The target is a Knr4/Smi1-like domain-containing protein from Pseudonocardiaceae.

Target sequence: MGIGNGQVGALASVLRSQFGTETVVGLLESEIRDVERDQETPLPAEYVDFLTYMGRRAGKFFVGTDIFYPGILGAKRDAFELFDEFRVERLINDSSLVFAIHQGYQIYWMADTLKIDPPVFMYEEGGGRVVKKWDSFSRFLWEEYTRIMN

Starting binder: SEATKELIKLLKEFMDALKKKDWEKFKEVVDELIDLLKKHGGEEIGAVISFFVDMVKDIMKKDGADSDSIELKEEDMEFLYKVAKALVKFLQ

Folding the sequences together gives this model.
């Protein structure tokens, strides 16, 4: 049982141990390129690691969230429409990376995609002007893991 | 492996120190984790140690600037405890 590199790789190893190796499935390189093309922005290295280790499936982690391939394709367009539906100012722009949408009411994005492990932001329908922030993508993944899978 | 057994032991001591808010023991365990990383940094287990040490250091910096005692915010203590617990289960 090997451990992956970095914080995202370590999480993938934990998930494989918890739910079985076959339940944690990453993307092919061509599928990662599909994601980059769809998002029209560079992909942070830690997000590429997420896609590589668990971008198709992560055991029971994030079940019910549009975060996996191919469902994540088109998420940026969906996010723009959701902000309009929520009747709030669009909090993302063309250079944002929208990496998850939870059941049409929580939008997750990274704005600083040239960073290796950029901050994560989330807006939830009905939240007014409140935006939740995690200091980094890898920290976001681990915090959500401990919150949901604990 | 001997390194894995030592890491499990240190992670359990880390969890106990957090539960008791024994900051002197917490500091000692972190130092021991850093020493373990120095011994095994080139090995596969070294990646696990490095990951955890880096996470702990980042949180310590965020929560405590310059203090004779290291006190973490309750939210961060709970997070680190749960991460350590998950790693122990993974390593066993």
């Amino acid at each position: 049982m090997g451990i992956g590199n970095g914080q995202v790789g370590a999480l993938a190893s934990v998930l494989r141990s918890q739910f079985g190796t076959e339940t944690v499935v990453g993307l092919l390189e061509s599928e990662i390129r599909d994601v980059e093309r769809d998002q029209e922005t560079p992909l942070p290295a830690e997000y590429v690691d997420f896609l590589t280790y668990m971008g198709r499936r992560a055991g029971k982690f994030f079940v019910g969230t549009d975060i996996f391939y191919p469902g994540i394709l088109g998420a940026k367009r969906d996010a723009f429409e959701l902000f309009d539906e929520f009747r709030v100012e669009r909090l993302i722009n063309d250079s944002s990376l929208v990496f998850a949408i939870h059941q049409g009411y929580q939008i997750y994005w990274m704005a600083d995609t040239l960073k290796i492990d950029p901050p994560v932001f989330m807006y939830e329908e009905g939240g007014g002007r409140v935006v939740k922030k995690w200091d980094s993508f890898s920290r976001f993944l681990w915090e959500e893991y401990t919150r949901i899978m604990n | 492996s001997e390194a894995t057994k030592e890491l499990i032991k240190l992670l359990k001591e880390f969890m106990d120190a957090l539960k008791k808010k024994d900051w002197e023991k917490f500091k000692e365990v972190v130092d021991e984790l850093i020493d373990l990383l120095k011994k095994h940094g080139g090995e596969e287990i070294g990646a696990v140690i490095s990951f955890f040490v880096d996470m702990v250091k980042d949180i310590m910096k965020k929560d405590g600037a310059d203090s004779d005692s290291i006190e973490l915010k309750e939210e961060d203590m709970e997070f680190l405890y749960k991460v350590a617990k998950a790693l122990v289960k993974f390593l066993q």

None of these binders has been made or tested, so every structure and binding effect here is a prediction.

Q: The first round makes M55A/F79Q in the starting binder, our initial template. M55, on helix 3, rests against the target's W142, while F79, on helix 4, lies across the target's R139, W142 and E143. Does predicted binding go down?

A: Yes, it goes down sharply, and the template stays. No reliable bound arrangement emerges. Both mutations remove nonpolar surface from around the target's W142, a plausible cause, though their effects cannot be separated here.

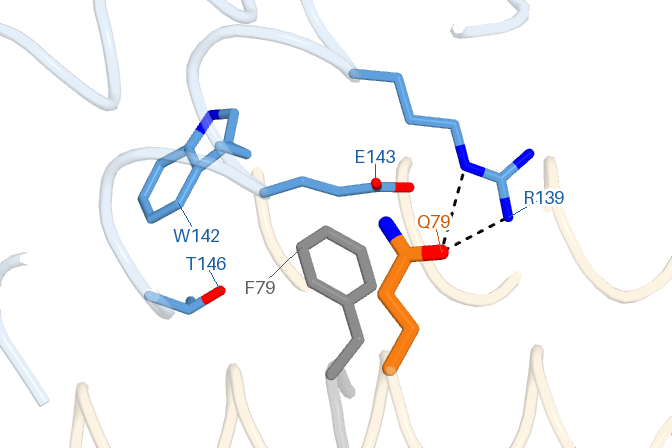
F79Q near the target's R139, W142, E143 and T146, with the old side chain gray, the new one orange and target residues blue. Only one of the repeated predictions is pictured each time, with dashes for its possible hydrogen bonds; the text counts only contacts that most of the models share.

Q: F79L, on its own, puts a branched hydrocarbon in place of the ring that covers the target's R139, W142 and E143. Is it expected to raise or reduce affinity?

A: It is expected to reduce it greatly, so we keep F79. The binder can no longer be placed with confidence. Leucine is also hydrophobic, which suggests that size and shape matter here too.

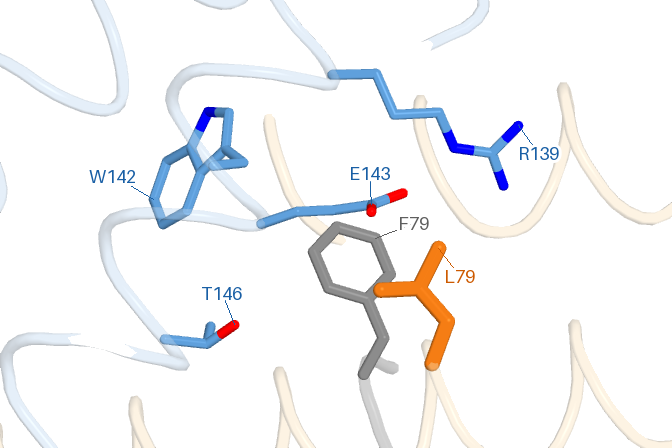
F79L beside the target's R139, W142, E143 and T146.

Q: The binder's E44, on helix 3, touches the target's G2 and I3 and hydrogen-bonds to the I3 backbone. Its F79 still meets the target helix around W142. After E44L/F79E, how well does this binder bind?

A: It is predicted to bind far less well, and neither mutation is kept. There is no trustworthy complex to inspect. Leucine cannot make a side-chain hydrogen bond, and E79 would bring negative charge near the target's E143. Either could contribute.

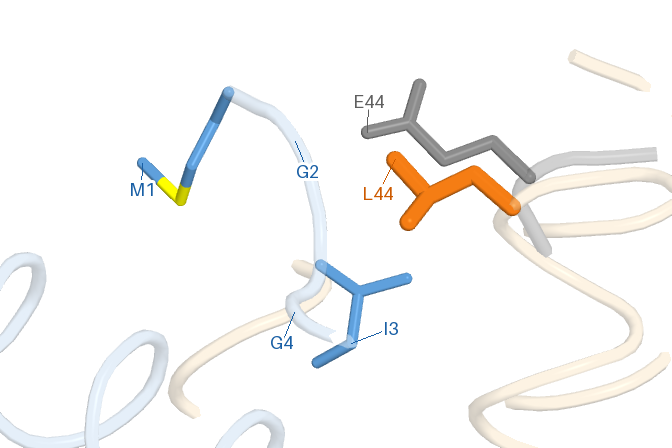
E44L overlaid on the template's pose, near the target's M1, G2, I3 and G4.

Q: M55Y exchanges the flexible methionine lying against the target's W142 for an aromatic ring with a hydroxyl. Does modelled binding go down?

A: No, it goes up instead, and this variant becomes the template. Y55 keeps the contact with the target's W142, reaches its Q7, and hydrogen-bonds to its S138 and the backbone of its R139. These additions seem to outweigh losses elsewhere: the binder's E44 leaves the target's G2, and the binder's F90 leaves the target's I3.

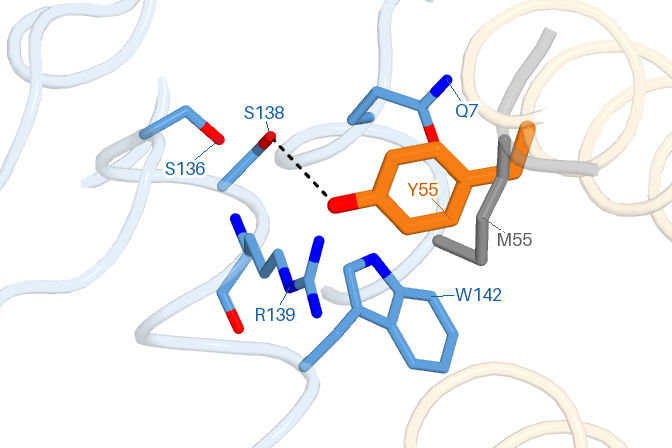
M55Y among the target's Q7, S136, S138, R139 and W142.

Q: F79Y adds only a hydroxyl to the ring resting on the target's R139, W142 and E143. Should we expect it to enhance affinity or reduce it?

A: We should expect a large reduction, so the template is unchanged. The prediction finds no convincing fit. An aromatic ring is apparently not enough, perhaps because the hydroxyl lacks room or is costly to remove from water.

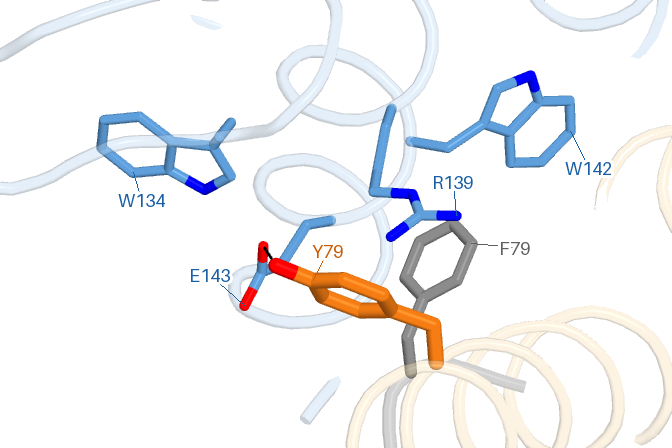
F79Y with the target's W134, R139, W142 and E143.

Q: Farther along helix 4, the binder's F90 now sits against the target's V14, S17 and Q18. After F90Y, how well is the binder expected to bind?

A: Probably less well than before, and F90 stays. Y90 still touches the target's V14 and S17 but loses Q18. The added hydroxyl may shift the ring into a less snug position on this target helix.

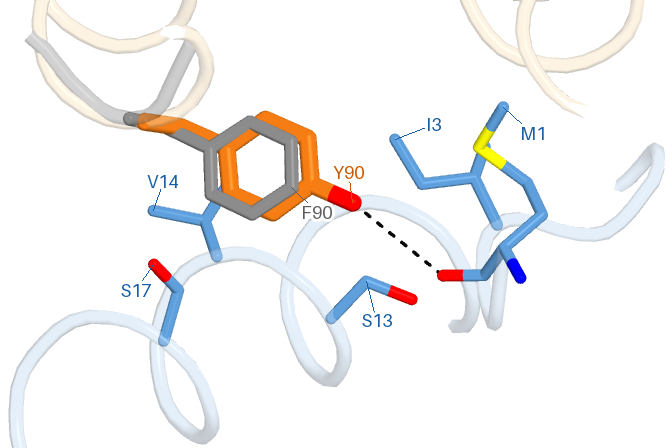
F90Y near the target's I3, S13, V14 and S17, with the old binder overlaid on the new pose.

Q: This round takes E44L alone. In the current template, this helix 3 glutamate has no consistent contact with the target. Does predicted binding go down?

A: Yes, it falls steeply, and the mutation is dropped. The variant has no dependable placement on the target. The contacts do not explain this, a reminder that a residue without a steady partner is not necessarily free to change.

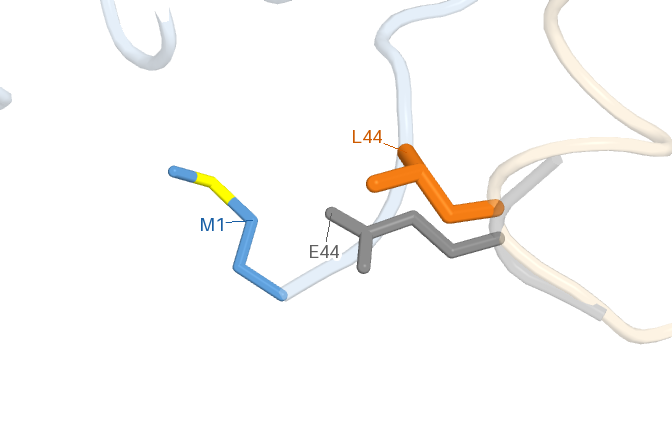
E44L overlaid on the template's pose, beside the target's M1.

Q: The binder's D76, on helix 4, forms a salt bridge with the target's R139 and lies near the like-charged target residue D135. Is D76E expected to be affinity-enhancing or affinity-reducing?

A: It is expected to be strongly reducing, so D76 remains. How the variant would dock is uncertain. Glutamate keeps the charge but is one methylene longer, which may spoil the salt bridge geometry or worsen repulsion from the target's D135.

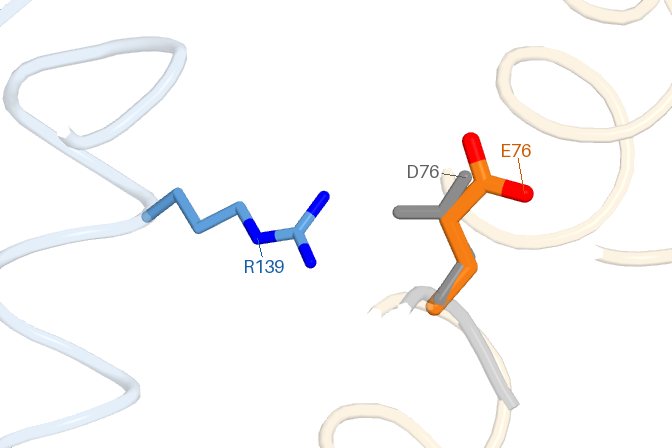
D76E overlaid on the template's pose, next to the target's R139.

Q: Now take D76Q/A86T. D76 pairs with the target's R139, and A86, also on helix 4, nestles against the target's Y145, T146 and M149. How well is this variant predicted to bind?

A: Probably much less well than the template, which we retain. No credible complex is found. Glutamine gives up the charge needed for a salt bridge, and branched threonine may crowd the space that alanine fills. This round cannot tell us which matters more.

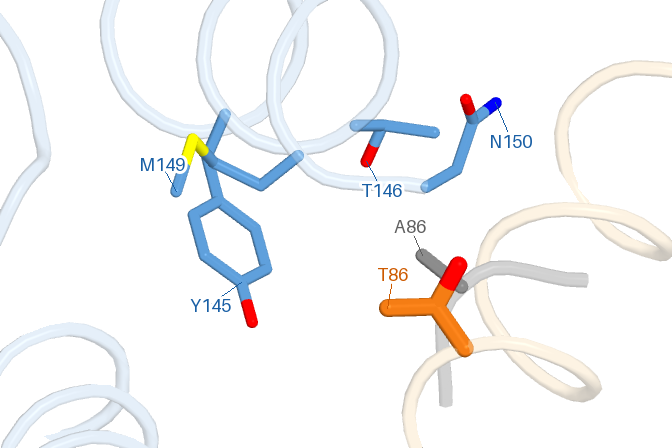
A86T facing the target's Y145, T146, M149 and N150.

Q: F79S puts a small polar side chain where the phenyl ring meets the target's R139, W142 and E143. Does computed binding go down?

A: Yes, by a wide margin, and the template stands. The binder finds no well-defined seat. Serine is probably too short to cover the tryptophan and the hydrocarbon stems of its charged neighbours.

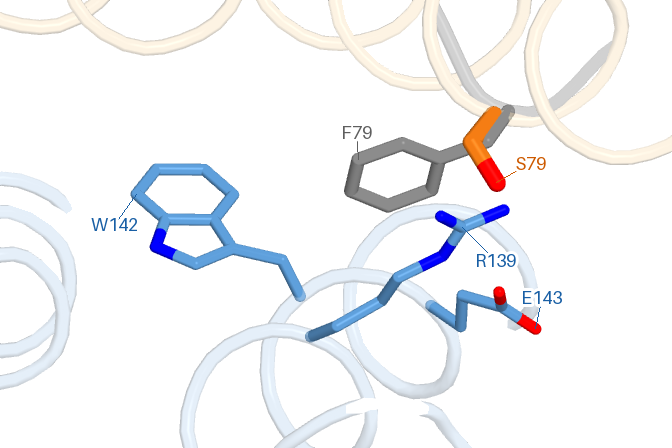
F79S overlaid on the template's pose, with the target's R139, W142 and E143.

Q: F79I offers isoleucine to that same target patch of R139, W142 and E143. Is affinity expected to rise or fall?

A: It is expected to fall a long way, so F79 is retained. The modelled complex is too uncertain to read contacts from. Isoleucine is nonpolar, but it branches close to the backbone and probably cannot reproduce the ring's reach or flat face.

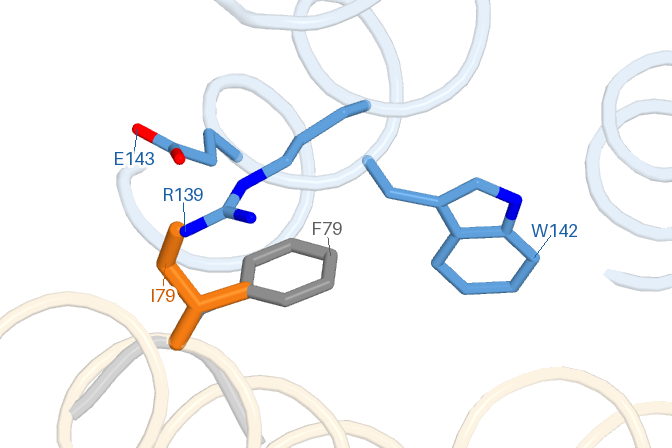
F79I overlaid on the template's pose, beside the target's R139, W142 and E143.

Q: F79V/K85S shortens two side chains on helix 4. F79 covers the target's R139, W142 and E143, and K85 leans on the target's N150. How well does the binder bind afterwards?

A: Far less well, the prediction says, and neither mutation carries forward. No bound position can be trusted. Valine probably leaves much of the ring's space empty, and serine may fall short of the target's N150, but the cost of each is unknown.

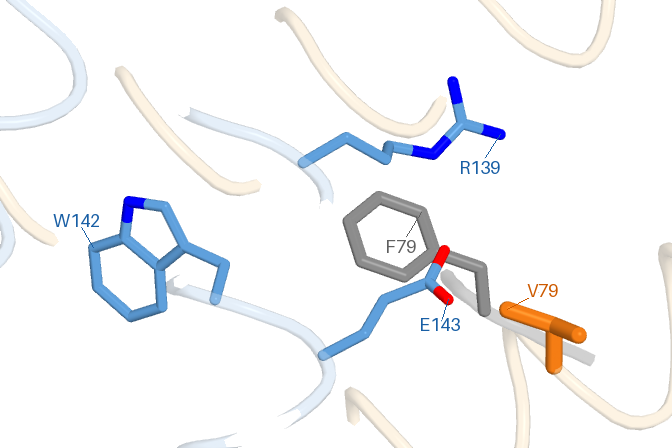
F79V near the target's R139, W142 and E143.

Q: In the template, V83 on helix 4 touches the target's T146. V83I lengthens it by one carbon. Does modelled binding go down?

A: Yes, it goes down, so we stay with valine. I83 touches the target's W142 as well as T146, so the contacts alone do not account for the decline. The extra bulk may strain an already close fit.

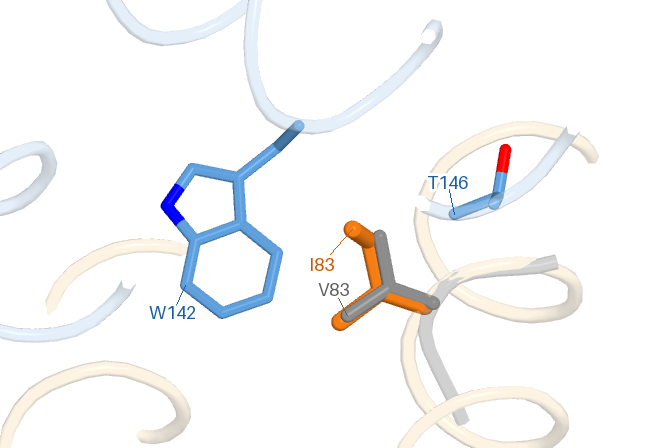
V83I beside the target's W142 and T146.

Q: F79M swaps the ring lying on the target's R139, W142 and E143 for a long, unbranched, nonpolar side chain. Is that expected to enhance affinity or reduce it?

A: It is expected to reduce it severely, and the template holds. The binder's placement becomes unclear. Methionine can bend to suit many pockets, but this surface seems to call for something broader and more rigid.

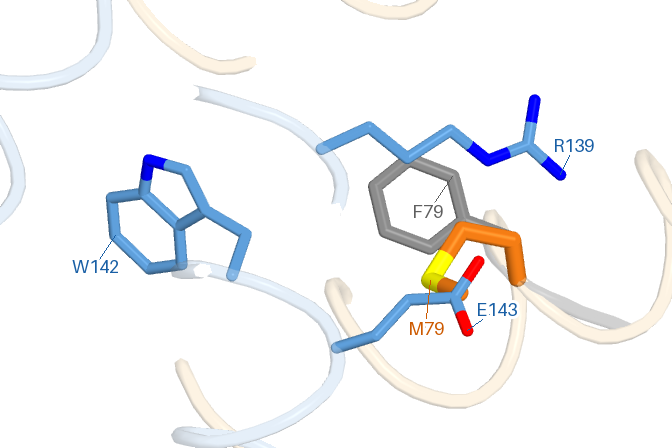
F79M overlaid on the template's pose, facing the target's R139, W142 and E143.

Q: F79H puts an imidazole ring where the phenyl ring contacts the target's R139, W142 and E143. How well should we expect this variant to bind?

A: Probably far less well than before, so F79 stays. The partners settle into no reliable arrangement. Histidine is flat and aromatic, but also smaller and more polar, which likely makes it a poorer cover for this patch.

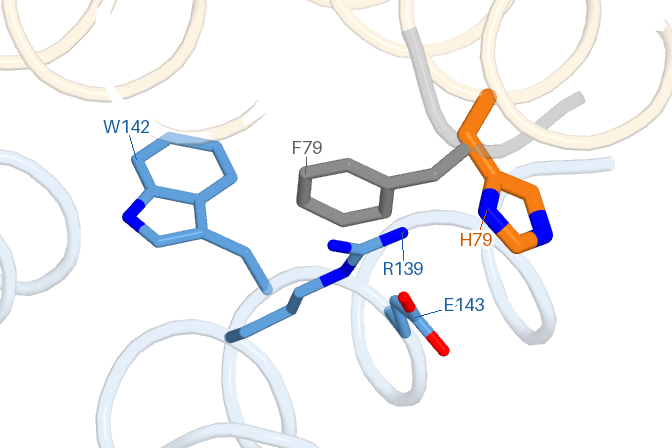
F79H with the target's R139, W142 and E143.

Q: On helix 3, the binder's F51 presses against the target's Q7, A10 and W142. F51G removes its side chain altogether. Does predicted binding go down?

A: No, it goes up instead, and F51G joins M55Y in the template. The backbone of G51 hydrogen-bonds to the target's Q7, and the binder's V48 gains contact with the target's V14. Losing the ring may let helix 3 settle closer to the target, enough to offset glycine's usual cost in a helix.

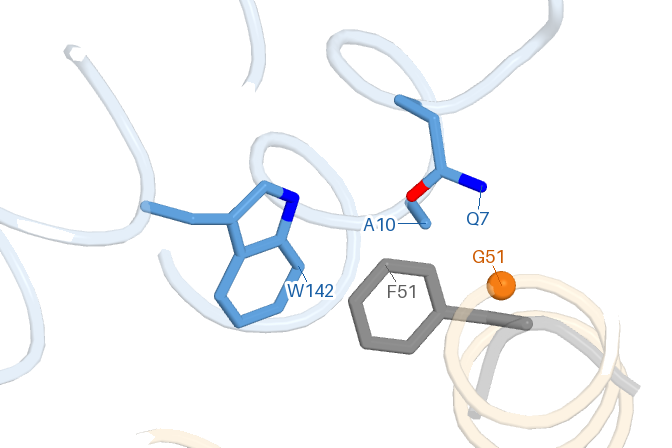
F51G opposite the target's Q7, A10 and W142.

Q: Consider D54N/Y55M, both on helix 3. D54 only grazes the target's Q7. Y55 rests on the target's Q7 and W142, and hydrogen-bonds to its S138 side chain and the backbones of its S138 and R139. Is the pair expected to be affinity-enhancing or affinity-reducing?

A: It is expected to be strongly enhancing, and both mutations enter the template. N54 hydrogen-bonds to the backbone of the target's N5, while M55 keeps the contacts with Q7 and W142 without tyrosine's hydrogen bonds. Elsewhere in the binder, E44 gains a salt bridge with the target's R16, D58 a hydrogen bond to the target's Q7, and K62 a contact with the target's D135. G51 loses its bond to the target's Q7, and K85 leaves the target's N150.

These scattered changes suggest that helix 3 has reseated. A neutral amide may suit the target's loop better than a carboxylate, and methionine may fit better now that the ring at binder position 51 is gone. Neither mutation is tried alone in this template, so the credit belongs to the pair.

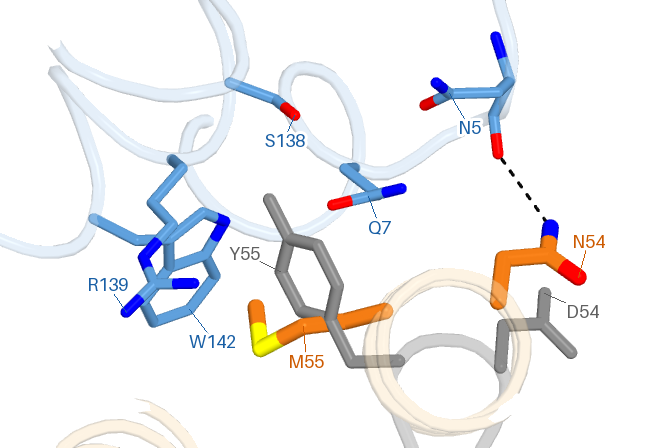
D54N/Y55M among the target's N5, Q7, S138, R139 and W142.

That variant is the best overall, with a confidently modelled interface and far better predicted binding than the starting binder. Since position 55 has returned to methionine, it differs from the start only by F51G/D54N.

Final binder: SEATKELIKLLKEFMDALKKKDWEKFKEVVDELIDLLKKHGGEEIGAVISGFVNMVKDIMKKDGADSDSIELKEEDMEFLYKVAKALVKFLQ

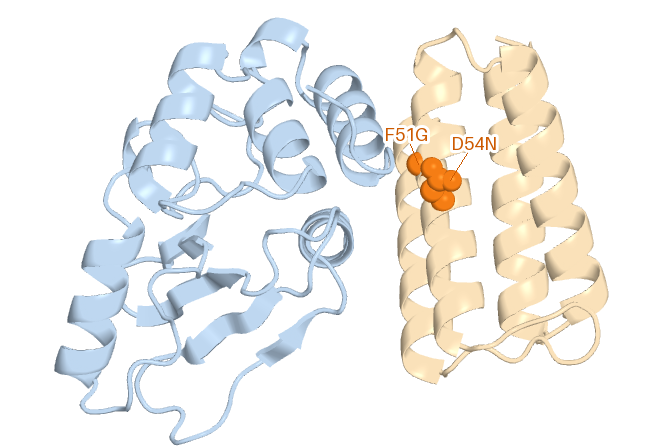
The whole final complex, with the target pale blue, the binder pale orange and the changes from the start, F51G/D54N, as orange spheres.

So what does this target want from a binder? On helix 4, the predictions favor phenylalanine at 79, lying across the target's R139, W142 and E143. Every replacement tried there, alone or with another mutation, fares far worse. They also favor a short acid, D76, paired with the target's R139, compact V83 against the target's W142 and T146, and F90 against the target's V14, S17 and Q18. Even small enlargements at these positions are best avoided. Alanine is the safer choice at 86, though threonine is only tried alongside another mutation.

On helix 3, the predictions favor glycine over phenylalanine at 51, together with asparagine at 54 bonding to the target's N5 backbone and methionine at 55 resting on the target's Q7 and W142. Tyrosine is preferred at 55 while F51 is present, so that choice may depend on its neighbours. They also favor glutamate over leucine at 44, where the final binder pairs its charge with the target's R16.